The target was the bacterial molybdopterin synthase sulfur carrier subunit.

Target sequence: MSKSSISVTVKLFAAFQEAYGVSELTLEFPQETTVSQVLEHSIAQYPQLEHWRDRTRFGLNLEFVSPDTLLQDGDEVVLIPPVSGG

Starting minibinder sequence: NNLNLSKKDEKESEKLKKIIIKKLKKAFKKYGLNQKRLKRYISILKKKKYSAKYAKAALRVADLIISMMEAGPYENPEAYATAWDFFEYVLKQ

Folding the sequences together gives this model.
Amino acid sequence: MSKSSISVTVKLFAAFQEAYGVSELTLEFPQETTVSQVLEHSIAQYPQLEHWRDRTRFGLNLEFVSPDTLLQDGDEVVLIPPVSGG
Amino acid sequence: NNLNLSKKDEKESEKLKKIIIKKLKKAFKKYGLNQKRLKRYISILKKKKYSAKYAKAALRVADLIISMMEAGPYENPEAYATAWDFFEYVLKQ
Repeated sequence: MSKSSISVTVKLFAAFQEAYGVSELTLEFPQETTVSQVLEHSIAQYPQLEHWRDRTRFGLNLEFVSPDTLLQDGDEVVLIPPVSGG
Repeated sequence: NNLNLSKKDEKESEKLKKIIIKKLKKAFKKYGLNQKRLKRYISILKKKKYSAKYAKAALRVADLIISMMEAGPYENPEAYATAWDFFEYVLKQ
């Protein structure tokens, strides 16, 4: 039986933490979702975060990764914007 | 944190920690970064035992942040504070 979705933990800092009101949450995504699509999910939910689209770096399982990196079930994603004023 | 880690692995890890500390001191001085932050990172690095593999991972994160600061368009070094918060998160794992 193939799994139709993956579950990832998302750690939120700065503007993302402020928008969501929490520092961590669990999200589900389809198979073959990239780490950058987690950012797009956040922007779809909180459009003001679009401002940070091109300035956000991605952590995956305690390493910086490229935006095109594929997620796997159980992954820990970190959205790392610059601090405000940067 | 197993006392049965190889002596080679433990010695390599301690060497890597010293390299990380040296790079942190240099970067924090160069960019005028918060000294309380630096002292906290050094304290964590000295207290925790890391495998050599994990110490290498921490070094890669620090190097990447330093590289972003060297190449980056931001004039305010505090624009990278969130990246340094991620480094601290890595150190504490």

Every structure and every effect on binding described here came from computation, not from experiment.

## Mutant 1: Y89I

The Y89I mutant, altered in helix 4, was expected to be a weaker binder than the starting design and was set aside. Y89 had lain against target K11, L62 and E76 and formed a hydrogen bond to E76. Isoleucine has neither the reach nor the hydroxyl of tyrosine, which may explain the decline, but I89 could not be placed reliably, so its contacts remained uncertain.

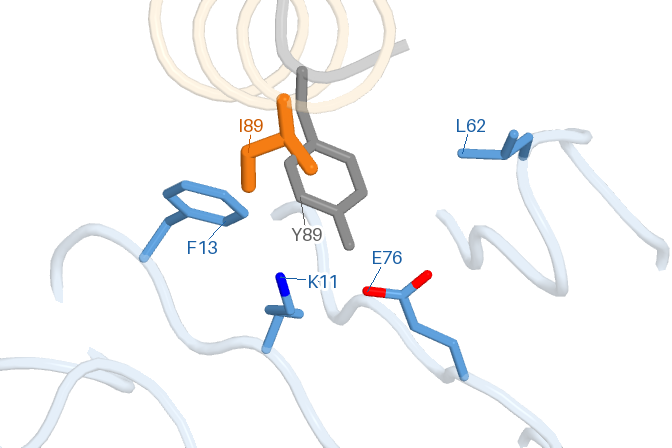
Y89I near target K11, F13, L62 and E76, with the old side chain in gray, the new one in orange and target residues in blue. Dashes in these pictures mark polar contacts in a single prediction; only those that persist from model to model count as bonds in the text.

## Mutant 2: L64K

With L64K in helix 3, the design was expected to be a much stronger binder than the start, and it became the best design so far. Leucine and lysine both rested against target F64, so the contacts did not explain the gain. Possibly the site suited a side chain that could touch the ring while offering a polar group to water.

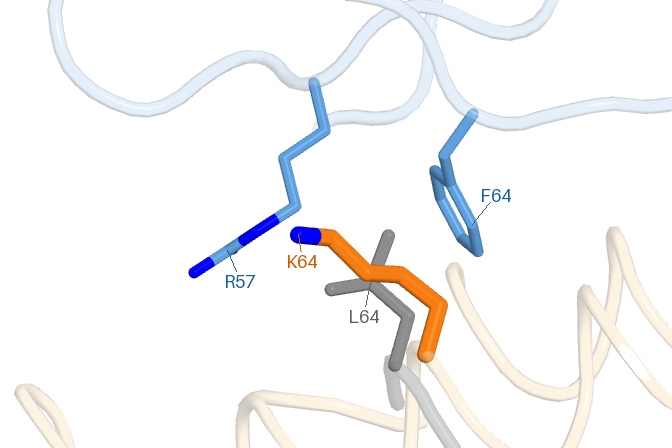
L64K with target R57 and F64.

## Mutant 3: V61I

Adding V61I in helix 3 gave what was expected to be a weaker binder than L64K alone, and valine was retained. Both side chains contacted target F64, but in the mutant, binder F86 lost its contact with target G59. The extra methylene group may have crowded a closely fitted site and disturbed the packing nearby.

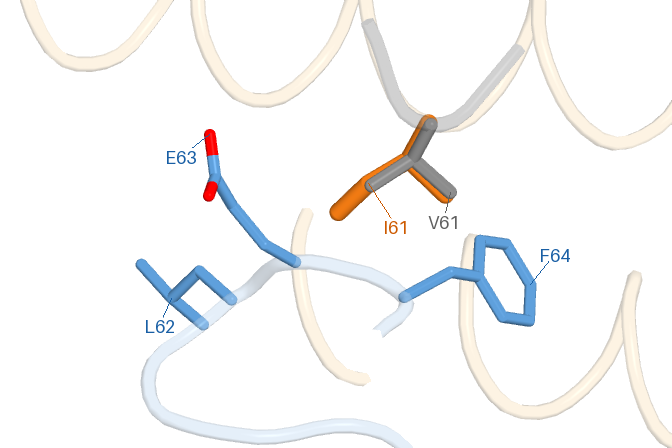
V61I beside target L62, E63 and F64.

## Mutant 4: A57K

A57K, also in helix 3, was expected to yield a stronger binder and was carried forward with L64K. Alanine had only grazed target L62, whereas lysine extended along target L62 and E63 and formed a hydrogen bond to the backbone of N61. The longer reach over this target loop probably outweighed the accompanying loss of contact between binder F86 and target F13.

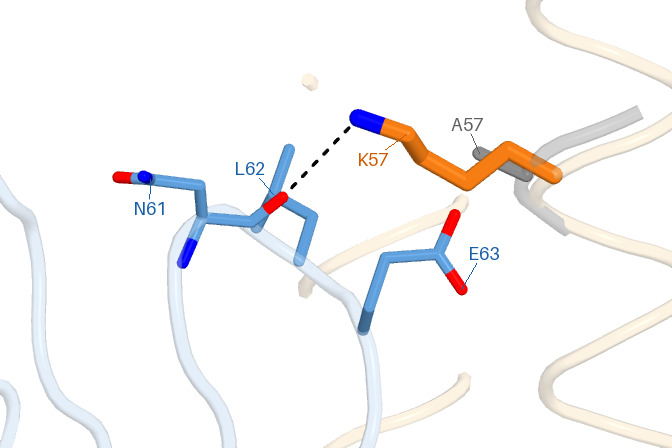
A57K with target N61, L62 and E63.

## Mutant 5: F86H

A much weaker binder than the best design so far was expected from F86H in helix 4, and the mutation was dropped. F86 had sat among target G59, L62, E63, F64, V78 and I80. Histidine gained a hydrogen bond to the backbone of L62 but lost the contacts with G59 and E63. Its smaller, more polar ring appeared ill suited to this largely hydrophobic patch.

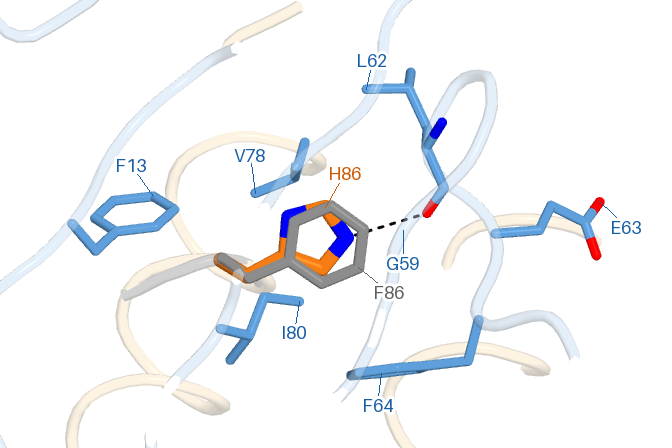
F86H among target F13, G59, L62, E63, F64, V78 and I80.

## Mutant 6: K64R

The helix 3 mutant K64R was expected to bind about as well as the best design so far, so lysine stayed. Arginine preserved the contact with target F64 and placed its positive charge near that of target R57. Any repulsion between them seemed too small to matter.

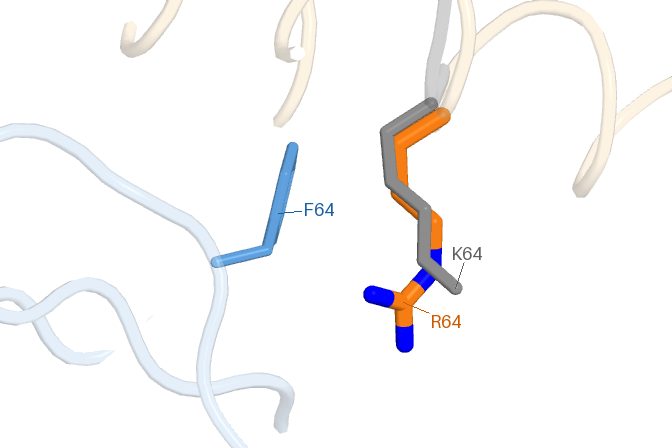
K64R beside target F64.

## Mutant 7: K57R

K57R in helix 3 left predicted binding essentially unchanged and was not adopted. Like lysine, arginine lay along target L62 and E63, but it exchanged the hydrogen bond to the backbone of target N61 for a salt bridge with E63. The two polar interactions may have been of similar value, or both may have mattered less than the shared packing.

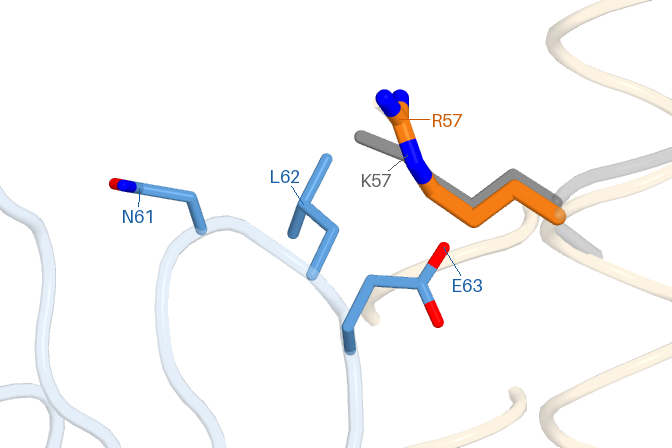
K57R with target N61, L62 and E63.

## Mutant 8: K64Q

Neither a stronger nor a weaker binder was expected from K64Q, and lysine was again retained. Glutamine met target F64 from helix 3, as lysine had. Because glutamine is polar but neutral, the result suggested that the predicted benefit of replacing leucine did not depend on a positive charge.

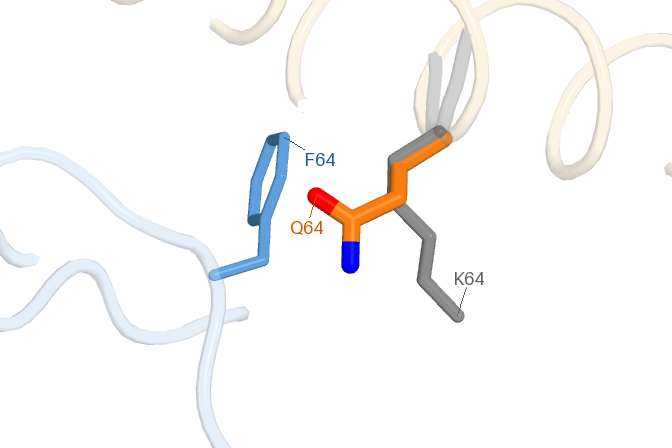
K64Q beside target F64.

## Mutant 9: A79G

The A79G mutant, changed in helix 4, was expected to be a comparable binder to the best design so far and was not taken further. A79 had formed a backbone-to-backbone hydrogen bond with target V83, while glycine made only faint contact with target P82 and V83. The contacts did not explain why losing this bond cost so little.

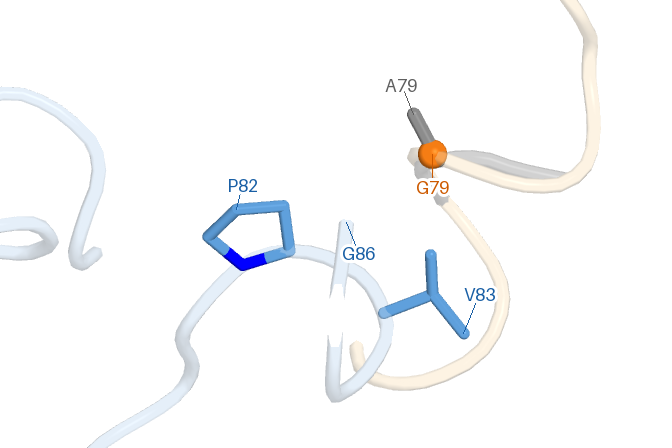
A79G near target P82, V83 and G86.

## Mutant 10: F86N

When F86N was introduced into helix 4, the design was expected to be a far weaker binder, and phenylalanine was kept. No reliable bound arrangement emerged, so the contacts of N86 could not be assigned. A small polar amide presumably could not cover the surface around target L62, F64, V78 and I80 that the phenyl ring had occupied.

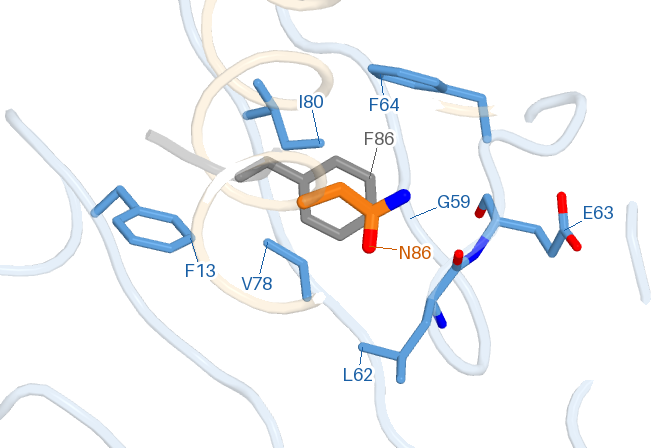
F86N, overlaid on the earlier design's pose, with target F13, G59, L62, E63, F64, V78 and I80.

## Mutant 11: P73E

P73E, in the loop between helices 3 and 4, was expected to make a stronger binder, and it joined L64K and A57K in the best design so far. Proline had scarcely reached target R57, whereas glutamate formed a salt bridge with it. Nearby, binder Y74 gained a hydrogen bond to the backbone of target R55 and binder E75 gained a salt bridge with R55, although binder M68 lost contact with target F64. The gain may have reflected both charge pairing and a loop able to settle differently without the constraint of proline.

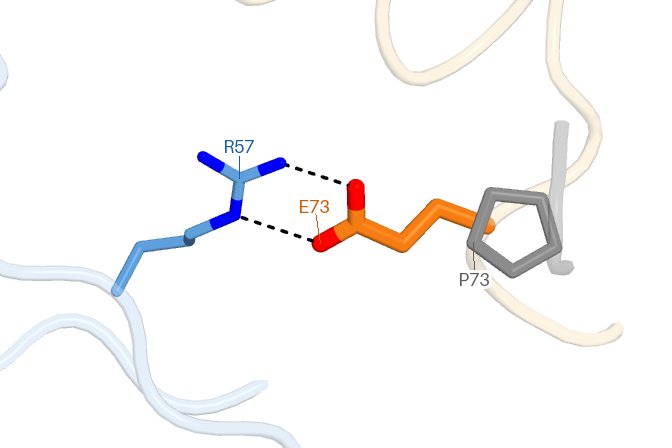
P73E beside target R57.

## Mutant 12: I65G

Compared with the best design so far, the helix 3 mutant I65G was expected to be a weaker binder and was discarded. Isoleucine had pressed against target F64, which glycine hardly reached. Binder M68 regained contact with F64, but binder T82 lost target I80 and binder D85 lost target F13. Removing the side chain probably loosened the packing, and glycine may also have destabilized the helix.

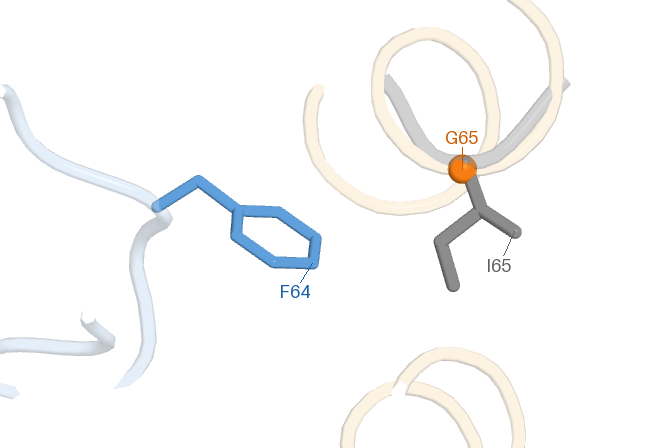
I65G beside target F64.

## Mutant 13: K64H

K64H made no appreciable difference to predicted binding and was not kept. In the best design so far, K64 on helix 3 touched target F64 and lay near the like charge of target R57. Histidine maintained the F64 contact without that pairing, again suggesting that the repulsion was minor.

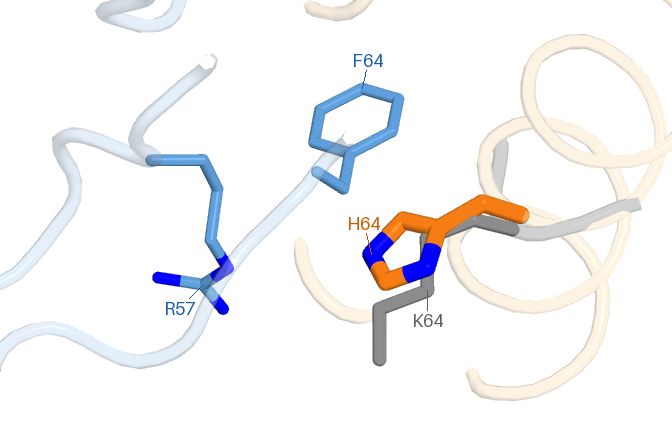
K64H with target R57 and F64.

## Mutant 14: E78H

A binder of similar strength was expected from E78H in helix 4, so glutamate remained. E78 had made only glancing contact with target V83 and G86, and histidine brushed V83 alone. The position appeared too peripheral for either side chain to contribute much.

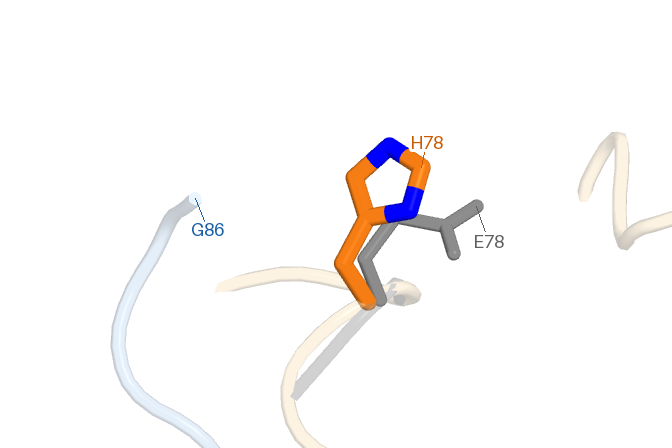
E78H near target G86.

## Mutant 15: K64T

The K64T mutant was expected to be about as strong a binder as the best design so far, which therefore stood. Threonine still reached target F64 from helix 3 and brought no positive charge near target R57. With arginine, glutamine, histidine and threonine each matching lysine, polarity seemed a likelier source of the advantage over leucine than length or charge.

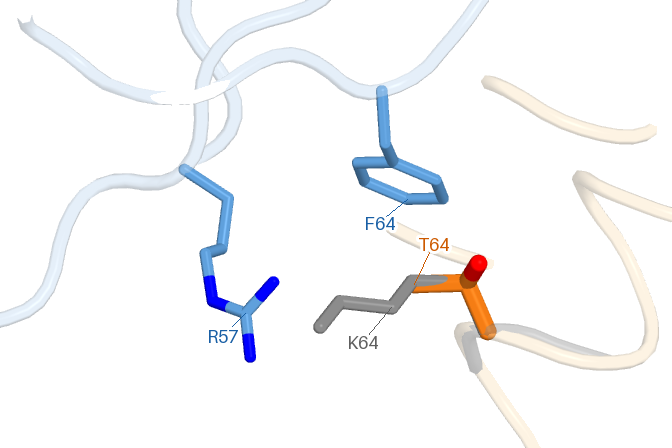
K64T with target R57 and F64.

## Mutant 16: K57M

Predicted binding held steady with K57M in helix 3, and the mutation was not carried forward. Methionine kept the contacts with target L62 and E63 but lacked the hydrogen bond to target N61, and binder F86 lost contact with E63. The similar behavior of lysine, arginine and methionine suggested that a long side chain lying across the target loop mattered more than any particular polar bond.

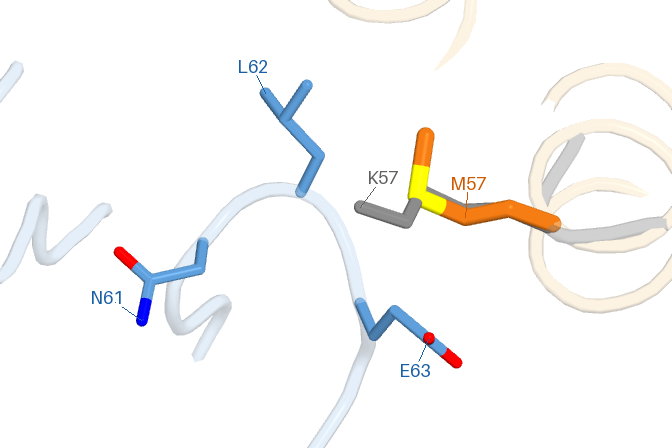
K57M with target N61, L62 and E63.

## Mutant 17: Q93K

At the binder's C-terminus, Q93K was expected to give neither a stronger nor a weaker binder, and glutamine was retained. Lysine preserved the contact with target L62 and added a salt bridge with target E76. Elsewhere, binder E78 gained contact with target G86, while binder F86 lost target E63. A salt bridge at a chain end, where mobility and exposure to water are usually high, may have been worth little.

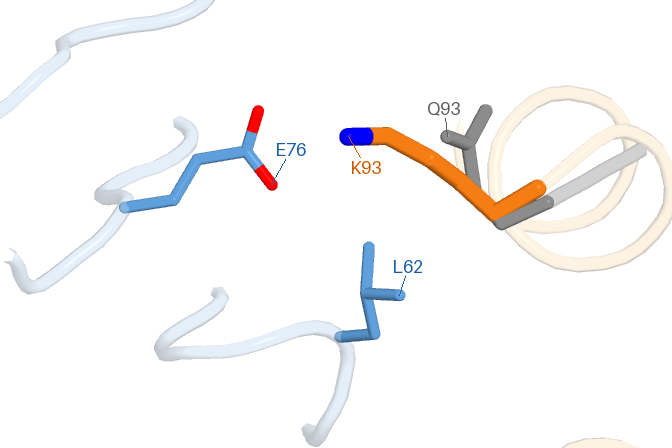
Q93K near target L62 and E76.

## Mutant 18: F86M

The helix 4 mutant F86M was expected to be a much weaker binder and was rejected. Methionine retained the contacts with target G59, L62, E63, F64 and I80 but no longer reached V78. So large a decline with a nonpolar replacement implied that hydrophobicity alone was insufficient. Together with F86H and F86N, it pointed to a need for the bulk and flat, nonpolar face of phenylalanine.

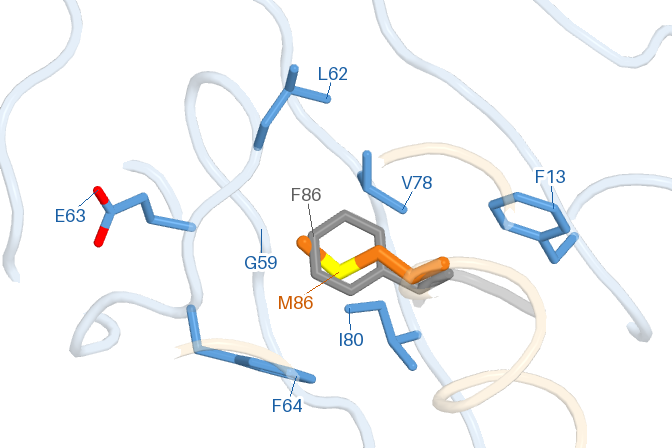
F86M among target F13, G59, L62, E63, F64, V78 and I80.

## Mutant 19: A81F

With A81F in helix 4, the design was expected to bind much as before, and alanine stayed. A81 had touched target V83, whereas phenylalanine found no consistent partner on the target. The small contact was apparently dispensable, and the added bulk brought no benefit.

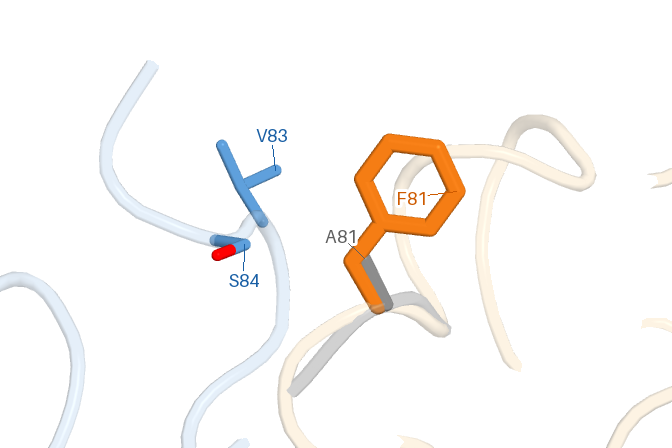
A81F near target V83 and S84.

## The final design and the target's preferences

The best design overall combined A57K, L64K and P73E. It was expected to be a much stronger binder than the starting design, and its interface was predicted with confidence.

Final sequence: NNLNLSKKDEKESEKLKKIIIKKLKKAFKKYGLNQKRLKRYISILKKKKYSAKYAKKALRVADKIISMMEAGEYENPEAYATAWDFFEYVLKQ

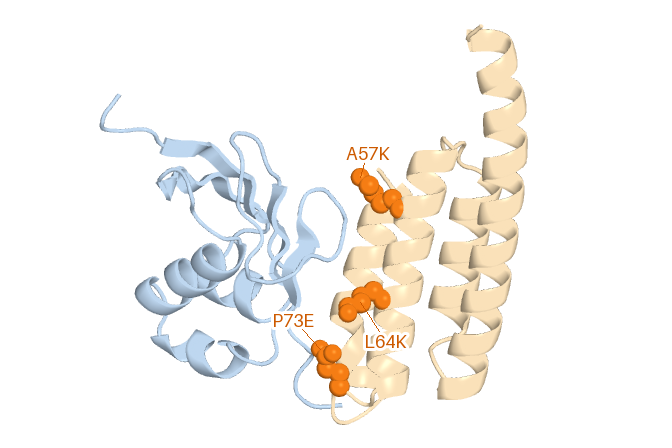
The whole final complex, with the target in pale blue, the binder in pale orange and the side chains changed by A57K, L64K and P73E as orange spheres.

The predictions favored a binder built around F86, whose ring covered the hydrophobic patch formed by target L62, F64, V78 and I80. Supporting it were Y89, which reached target K11 and L62 and hydrogen bonded to E76, and the aliphatic V61 and I65, which fitted against target F64. Around this core, they favored a long side chain at binder position 57 to lie along target L62 and E63, a polar residue at 64, and glutamate at 73, in an acidic loop facing target R55 and R57.

The changes to avoid, according to the predictions, were a polar or nonaromatic replacement for F86, isoleucine at binder position 61 or 89, glycine at 65, and leucine at 64. Positions 78, 79, 81 and 93 each tolerated the one substitution tried. An added hydrogen bond or salt bridge did not by itself ensure stronger predicted binding, and the largest predicted losses all came from replacing the central phenyl ring.